# A Minibinder on a Bacterial Methyltransferase, Residue by Residue

Target, a class I SAM-dependent methyltransferase from bacteria (possibly one domain of it): MQITSGIRAILSHSLVYDAFQSLMGASSIRQELVHTHIRPFAGMRILDIGCGTARILDHLPDVQYHGFDPSSAYIEDAKRRYPTRGQFDCALVQHATLQGLQAFDIVLAVGVLHHLDDTQALALLSLAKASLGPTGRFVSIDPVFAPDQHPLARYLVAHDRGQNVRDAAGYRALGQSVFPQLQAEVKHRRMIPYTHCIMECQK
Starting binder, an 83-residue minibinder: MGILWAFGWLMVALLQRDADGVIKAVKKLKKEAKKEKDKKVFKKAKKIEKIIEKMPSSSKSPKKQLEKFIKAIKKAMKAYEAQ

In silico complex, binder last:
């Protein structure tokens, strides 16, 4: 019996890429996002652009959460898992869908900007700024190319499905054209050689 | 290269759907965990090996086996991250 026959069969499964992506999310980056960048409090108003299945809610107190994602499967899963934790819409977020809502304390775009060209990214950032209260913040996390990056990290980042992976200067330039203040930090993952840019913008 | 690089090679092997690469990377993870005296990661790496060894005789669907395998890798990553 060949030891590889079972794993070979499993690796032919169509869900392997999704499984790979889920491993990319099993890191301290989510803890850093919550504790360092979101800094949540009860009643905090959160707009989550590209929310996926909204698993970030497992790490948040009782917040006022609004999640948007174009995937009907993700939104259906989020509604089923979190029936009382937030509002979920299967749509791209637009000014009209936010009409009449209170301003947000924070807007999140996790794993979103690297899928958007510059025009689309600037539109998202402008919408985020318009959605925020006077002291509100925008936070994004995306894969990044970096000059001090390990070769395996560069290989893995280069094989991300997003067509607009940038270097830190590229992400910073997008944020700076919309927000007066921001910090962009390059984070090398501790568990695997992979690199993210965390950008926090202040209105 | 240590535990970090073993995880890196495991991720590359998964991306490439390389069965031999996966087995080699898990063996490397176990070896490097032992070298670094990381008992928690070593234990998790051994569990991943056992899951792979039992796959040919498993009655579970390929989807369920993939989920179990990925869950075991996540536990190894969490054990390393906690340090």
């Amino acid at each position: 019996m060949q030891i590889t026959s079972g794993i070979r069969a499993i690796l032919s499964h169509s869900l392997v890429y999704d499984a790979f992506q889920s491993l990319m999310g099993a890191s301290s980056i989510r803890q850093e996002l919550v504790h360092t960048h979101i800094r949540p409090f009860a009643g905090m108003r959160i707009l989550d652009i590209g929310c996926g299945t909204a698993r970030i809610l497992d790490h948040l107190p009782d917040v006022q959460y609004h999640g948007f994602d174009p995937s009907s499967a993700y939104i259906e899963d989020a509604k089923r898992r979190y029936p009382t934790r937030g509002q979920f819409d299967c749509a791209l977020v637009q000014h009209a869908t936010l009409q009449g809502l209170q301003a947000f304390d924070i807007v999140l775009a996790v794993g979103v900007l690297h899928h958007l060209d510059d025009t689309q990214a600037l539109a998202l950032l402008s919408l985020a700024k318009a959605s925020l209260g006077p002291t509100g913040r925008f936070v994004s996390i995306d894969p990044v190319f970096a000059p001090d990056q390990h070769p395996l990290a560069r290989y893995l980042v280069a094989h991300d499905r997003g067509q607009n992976v940038r270097d830190a200067a590229g992400y910073r330039a997008l944020g700076q054209s919309v927000f007066p203040q921001l910090q962009a930090e390059v984070k090398h993952r501790r568990m695997i050689p992979y690199t993210h840019c965390i950008m926090e913008c202040q209105k | 290269m240590g535990i970090l690089w073993a995880f890196g090679w495991l991720m590359v092997a998964l991306l490439q759907r390389d069965a031999d690469g996966v087995i080699k990377a898990v063996k490397k993870l176990k070896k490097e965990a032992k070298k670094e005296k990381d008992k928690k990661v070593f234990k998790k790496a051994k569990k991943i090996e056992k899951i792979i060894e039992k796959m040919p005789s498993s009655s579970k669907s390929p989807k369920k086996q993939l989920e179990k395998f990925i869950k075991a890798i996540k536990k190894a990553m969490k054990a390393y991250e906690a340090q």

## The site

Enzymes of this class transfer methyl groups from S-adenosylmethionine to their substrates. The binder sits on a largely greasy surface built from target helices, with I7, I10, L11, F20 and L23 near its center and L152, Y155 and L156 to one side. Loops add H13, L15, R161, M191, I192 and P193. Polar and charged groups, among them R8, H13 and R161, break up the grease.

The binder answers with four helices. Helix 1 lies along F20, L156 and I192; helix 2 meets I7 and R8; helix 4 runs past I10, A19 and L23. The loop before helix 4 rests near G6.

Every structure and every outcome below comes from computation; no experiment has yet tested any of these effects.

Each variant is built on the working design, the best one so far, and replaces it only if it is predicted to be better.

## The loop into helix 4

The first variant carries P56R. In the starting design, P56 sits in the loop and rests against the target's G6. The edit is expected to leave affinity about where it was, so the working design keeps its proline. R56 only grazes G6, and the long charged side chain finds no new partner. Position 56 probably matters little because it has so little to hold.

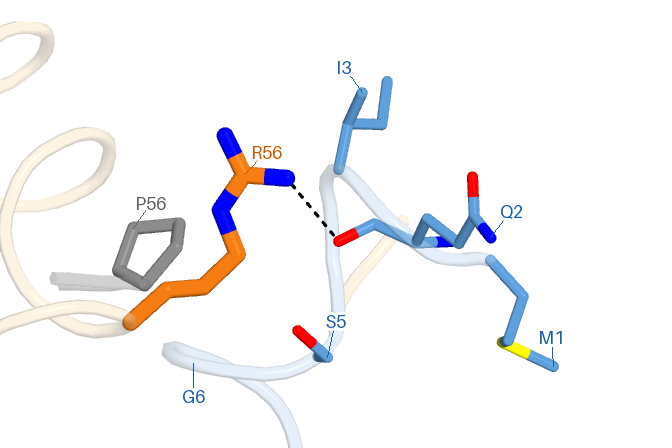
P56R near target residues I3, S5 and G6, with the old side chain in gray, the new one in orange and the target's residues in blue. Here and below, any dashes link polar atoms that lie close in one sampled model; the discussion ignores those that don't recur across predictions.

Next door, M55 reaches G6, I7 and I10 on the target, and the next variant makes the edit M55L. The calculation sees essentially no difference, and M55 stays. L55 touches the same three residues, as might be expected when one greasy side chain replaces another of similar size.

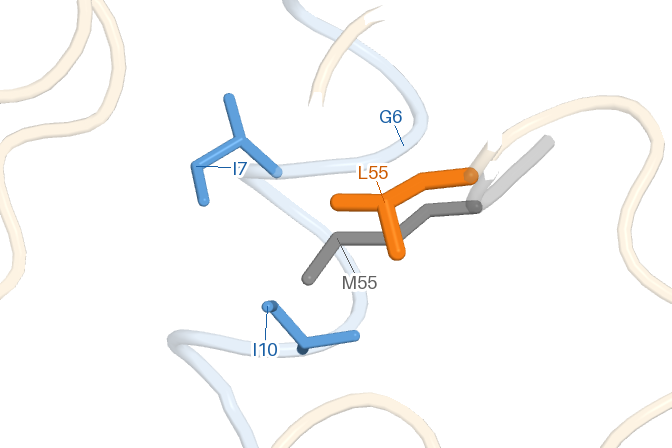
M55L beside target residues G6, I7 and I10.

## Along helix 4

This variant joins K63E + K74L. K63 lies against the target's L15, while K74, further along the helix, lies against S22 and L23. The pair is favored by the calculation, and both edits enter the working design. E63 now touches H13 as well as L15, and L74 makes light contact with L23 and A26. Elsewhere, the binder's W5 gains a hydrogen bond to H150. A negative charge may suit the neighborhood of H13 better than a positive one, but the two edits are not separated.

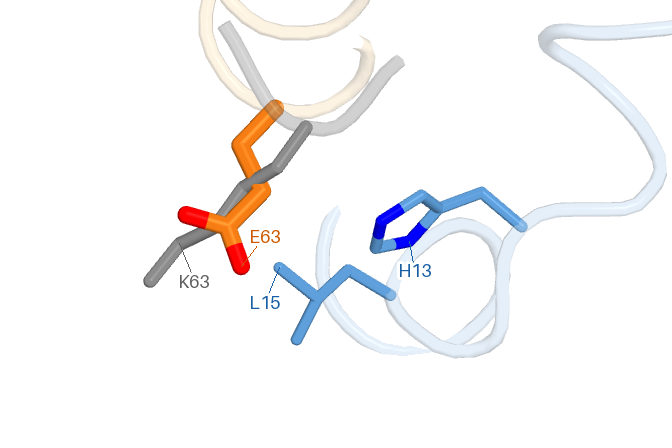
K63E beside target residues H13 and L15.

Near the end of helix 4, M77 touches L23, M191 and I192. The edit is M77Q, alone. It is disfavored by the calculation, and the working design keeps M77. Q77 holds on to M191 only, and W5 loses its hydrogen bond to H150. The likely cost is that the polar side chain gives up greasy contacts without finding a polar partner in return.

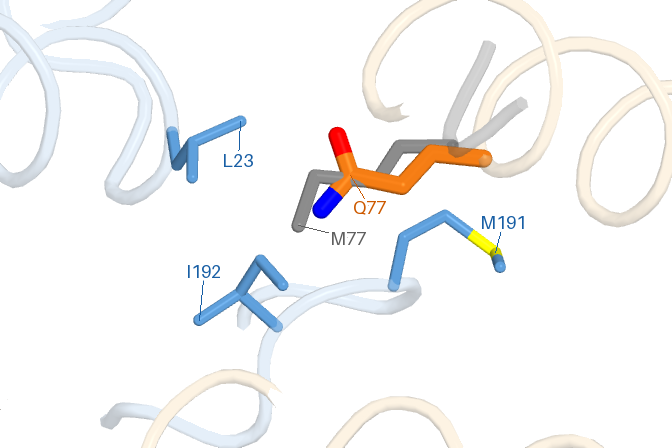
M77Q beside target residues L23, M191 and I192.

## Helix 1, the loops and the start of helix 4

The next variant, L4F + V22Y, enlarges two greasy positions. L4, on helix 1, touches I192 and P193; V22, on helix 2, touches I7. Together the edits are strongly disfavored, and neither is kept. The model no longer places the binder with confidence, so there are no new contacts to read. The added bulk may not fit, though which residue is to blame stays open.

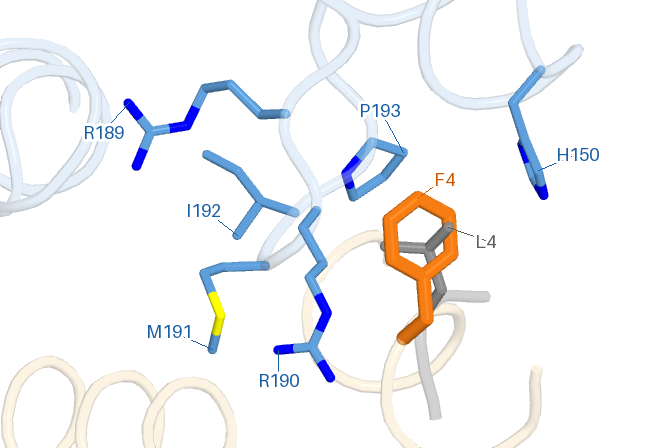
L4F near target residues M191, I192 and P193.

Three edits come together in L14E + R17L + I73F. L14 lies lightly among L11, V16, F20 and L23. The R17 side chain hydrogen-bonds to the backbone of L11 and H13 and rests on V16, and I73 touches L23. This variant is expected to reduce affinity greatly, and the working design stands. Again the binding pose is lost. A negative charge at 14, amid greasy target residues, is a plausible contributor, but the trio cannot be untangled.

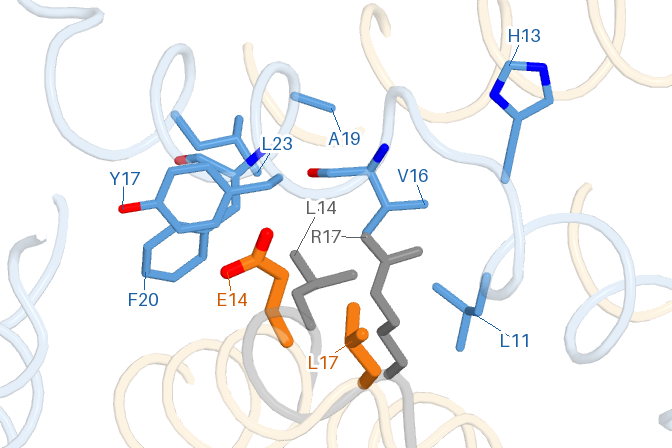
L14E and R17L, laid onto the earlier design's pose, near target residues L11, H13, V16, F20 and L23.

The variant S59K + P62E + F69Y touches the loop and the first half of helix 4. S59 has no steady partner on the target, P62 rests on H13, and F69 rests on I7. The calculation disfavors the combination heavily, so all three original residues remain. No trustworthy pose survives, and the earlier contacts do not show which edit does the damage.

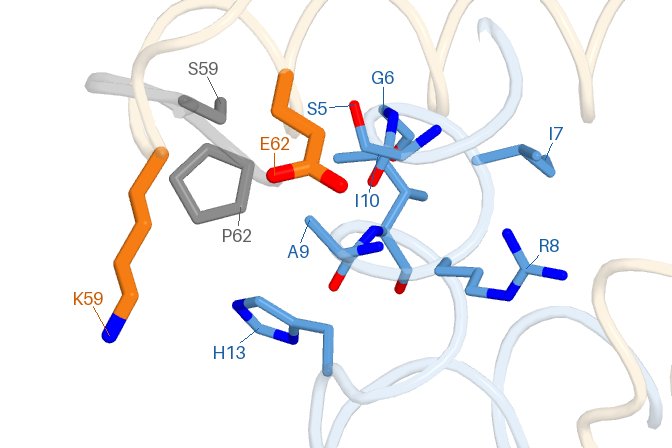
S59K and P62E, laid onto the earlier design's pose, near target residues S5, G6, I10 and H13.

In M11R + P62S + E81A, the central edit falls on helix 1, where M11 touches F20, L23, M24, L156 and I192. P62 touches H13, and E81, near the end of helix 4, hydrogen-bonds to S28 and also meets M191. The variant is expected to enhance affinity, and it becomes the working design. R11 still lies against F20, L156 and I192, while its side chain hydrogen-bonds to the backbone of L23 and I192. S62 touches I10 and H13 only lightly; A81 keeps M191 but gives up S28. Arginine's long side chain, greasy along its length and charged at its tip, may serve both kinds of contact, though its share of the gain is not isolated.

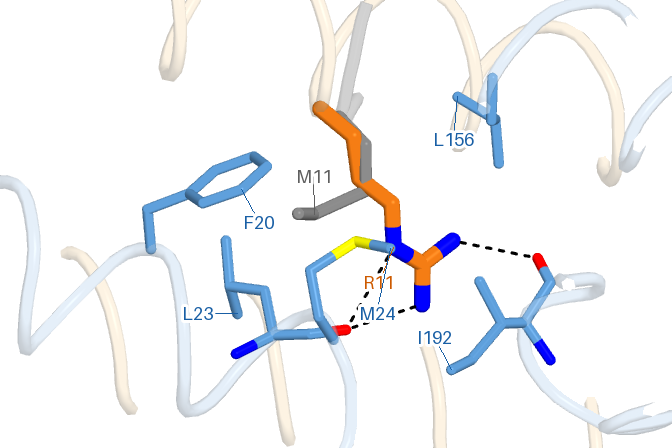
M11R beside target residues F20, L23, M24, L156 and I192.

Now consider L15K + E53N + L74I. L15, on helix 1, lies against F20 and R161; E53, on helix 3, only brushes I3; L74 meets L23. The trio is disfavored by the calculation and is dropped. K15 keeps F20 and forms a salt bridge with D160 but loses R161, while N53 and I74 touch what their predecessors touched. The new salt bridge evidently does not rescue the variant, perhaps because a charge replaces a greasy side chain beside F20.

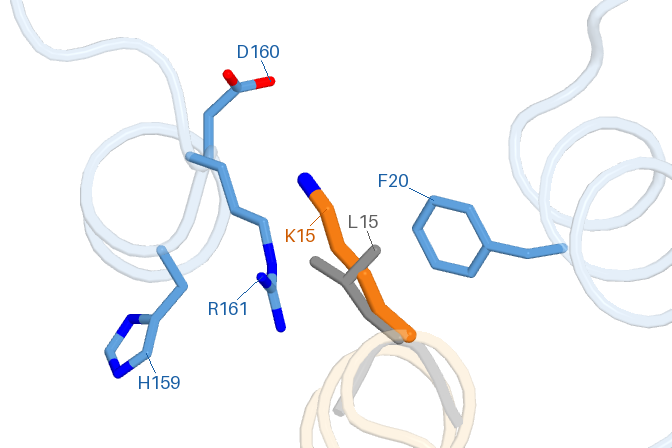
L15K near target residues F20, D160 and R161.

The loop after helix 1 is next, with R17N. In the working design, R17 hydrogen-bonds through its side chain to the backbone of L11 and H13 and touches V16, but its positive charge also sits close to the target's R161. The edit is predicted to be nearly neutral, and R17 remains. N17 makes only faint contact with L11, V16 and R161. Losing the hydrogen bonds may be offset by relief from the like charge.

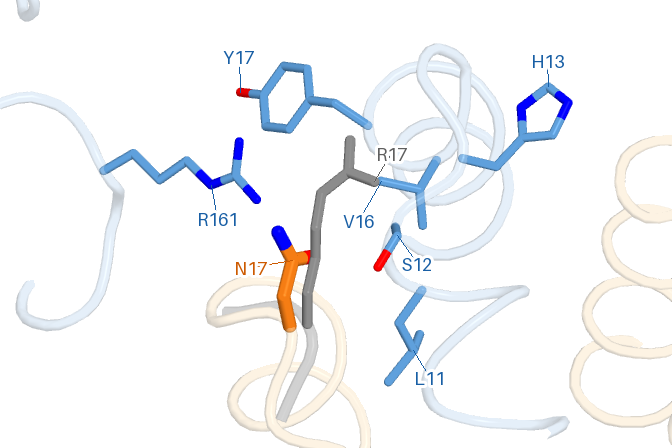
R17N near target residues L11, H13, V16 and R161.

## The R8 corner and the far end of helix 4

The variant D20E + M55D + L66I spans three elements. D20, on helix 2, forms a salt bridge with R8; M55 touches G6, I7 and I10; L66, on helix 4, touches I10, H13, V16 and A19. The calculation disfavors it by a wide margin, and the working design is unchanged. E20 and D55 have no steady contact, and I66 keeps only I10 and H13. Losing the salt bridge and placing a charge in a greasy spot could both contribute.

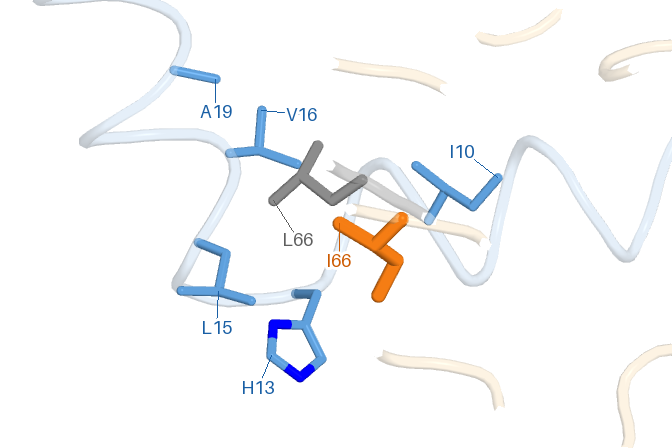
L66I beside target residues I10, H13, V16 and A19.

M77Q returns, now on a working design that also carries R11, S62 and A81. Here M77 touches only L23. This time the edit is favored by the calculation, and Q77 is carried forward. It stays against L23 and also hydrogen-bonds through its side chain to that residue's backbone. In the earlier attempt it lost L23 altogether; having a polar partner now is the likely difference.

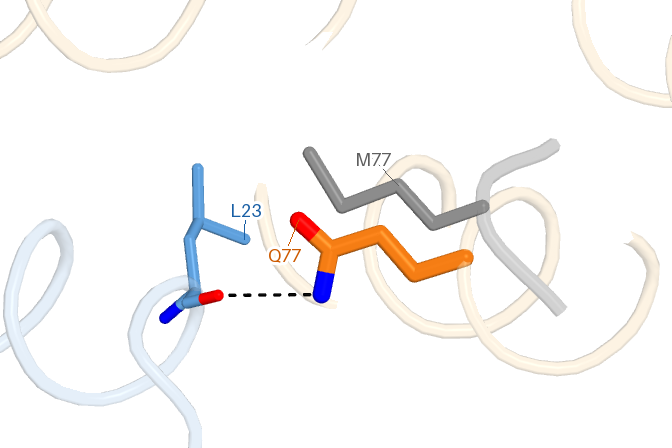
M77Q beside target residue L23.

## Around F20 and L23

The next variant is L14A + E53A + S58N. L14 touches V16, F20 and L23; E53 has no steady contact; S58 barely meets A9. The set is expected to reduce affinity sharply, so it is set aside. A14 reaches only F20, and neither A53 nor N58 has a steady partner. Alanine is probably too small to fill the space leucine occupies, although the other two edits cannot be excluded.

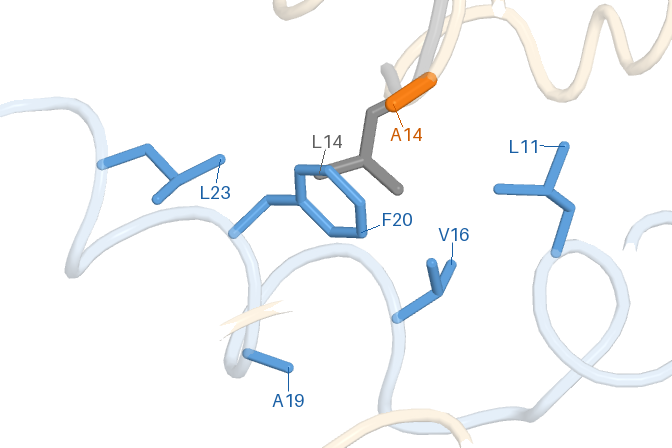
L14A near target residues V16, F20 and L23.

S57G + I70M pairs a loop edit with a helix 4 edit. S57 touches S5, and I70 touches A19 and L23. The pair is strongly disfavored, and both old residues stay. G57 hardly meets S5 and G6, while M70 keeps both of its partners. The binder's R11 also loses L23 and M24. Glycine may make the loop too flexible, but the contacts alone do not account for so large a drop.

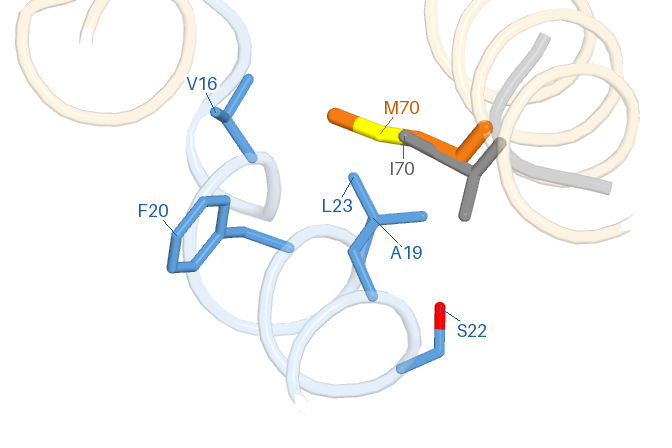
I70M near target residues A19, F20 and L23.

With A19G + M55I + I70L, three greasy positions change at once. The binder's A19 touches I7 and R8, M55 touches G6, I7 and I10, and I70 touches the target's A19 and L23. The calculation disfavors this variant too, though less severely, and none of it is kept. I55 has the same partners as M55, and L70 adds S22 to its own. G19 makes only slight contact with I7 and L11, so glycine's missing side chain, and the looser helix it tends to give, is a reasonable suspect.

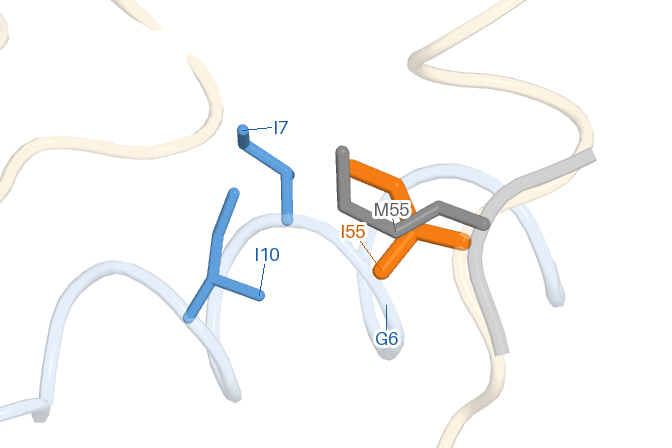
M55I beside target residues G6, I7 and I10.

## The Y155 side of helix 1

W9K + R11N + L14I alters helix 1 at three places. W9 rests on Y155; R11 touches F20, L23, M24 and I192 and hydrogen-bonds to the backbone of I192; L14 touches V16, F20 and L23. The trio is favored by the calculation and becomes the working design. K9 stays on Y155, N11 keeps F20, L23 and M24 without the hydrogen bond, and I14 now meets L11. The binder's F7 gains M191 and I192. These contacts are a mix of gains and losses, and they do not clearly explain the improvement.

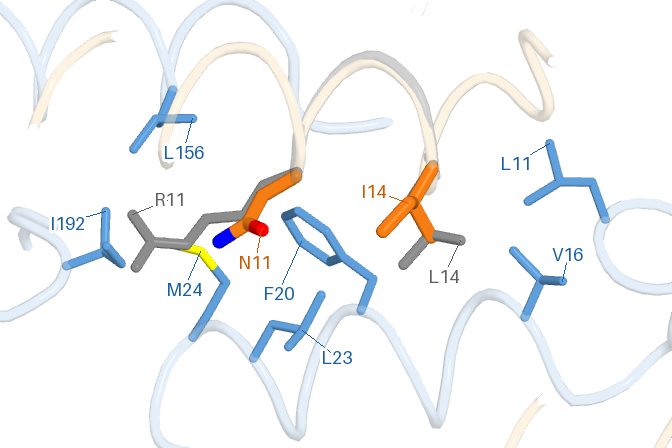
R11N and L14I near target residues L11, F20, L23, M24 and I192.

The last variant returns to the same spot with K9Y. K9 touches Y155. Predicted affinity hardly moves, and K9 stays. Y9 also rests on Y155, so an aromatic ring seems to offer no clear advantage over lysine's long chain here.

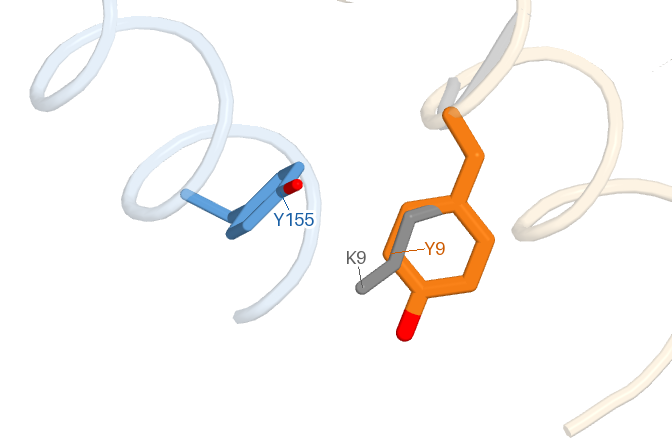
K9Y beside target residue Y155.

## The final design

The best design overall is therefore the one with K9, N11 and I14. Relative to the start it carries W9K + M11N + L14I + P62S + K63E + K74L + M77Q + E81A, and it is predicted to bind far better.

Final binder: MGILWAFGKLNVAILQRDADGVIKAVKKLKKEAKKEKDKKVFKKAKKIEKIIEKMPSSSKSSEKQLEKFIKAILKAQKAYAAQ

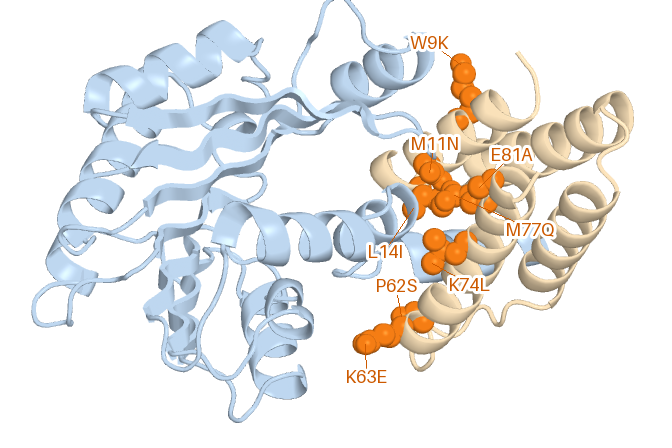
The whole final complex, with the target in pale blue, the binder in pale orange and the side chains that differ from the start as orange spheres.

## What this target wants from a binder

The predictions favor a greasy core with a few well-placed polar groups. On helix 4, L66, F69, I70 and I73 cover I7, I10, A19 and L23; every variant that alters one of them loses, though always alongside other edits. On helix 1, L15 suits F20, and position 14 appears to want a branched greasy side chain: leucine and isoleucine both appear in favored designs, while alanine and glutamate appear only in losing combinations. At 55, methionine and leucine are equivalent, and aspartate looks risky.

Polar residues pay where they have a partner. D20 pairs with R8, and E63 with R80, despite D77 nearby. Q77 helps when it reaches the backbone of L23 and not when it loses that residue. Position 11 accepts arginine or asparagine among F20, L23 and M24, though neither is tested alone. Positions 9, 17 and 56 look tolerant of the single edits tried.

What the predictions advise against is charge facing the greasy center, extra bulk at 4 and 22, and glycine at 19 or 57. Those warnings rest on combined edits, so they are best treated as leads to be tested one at a time.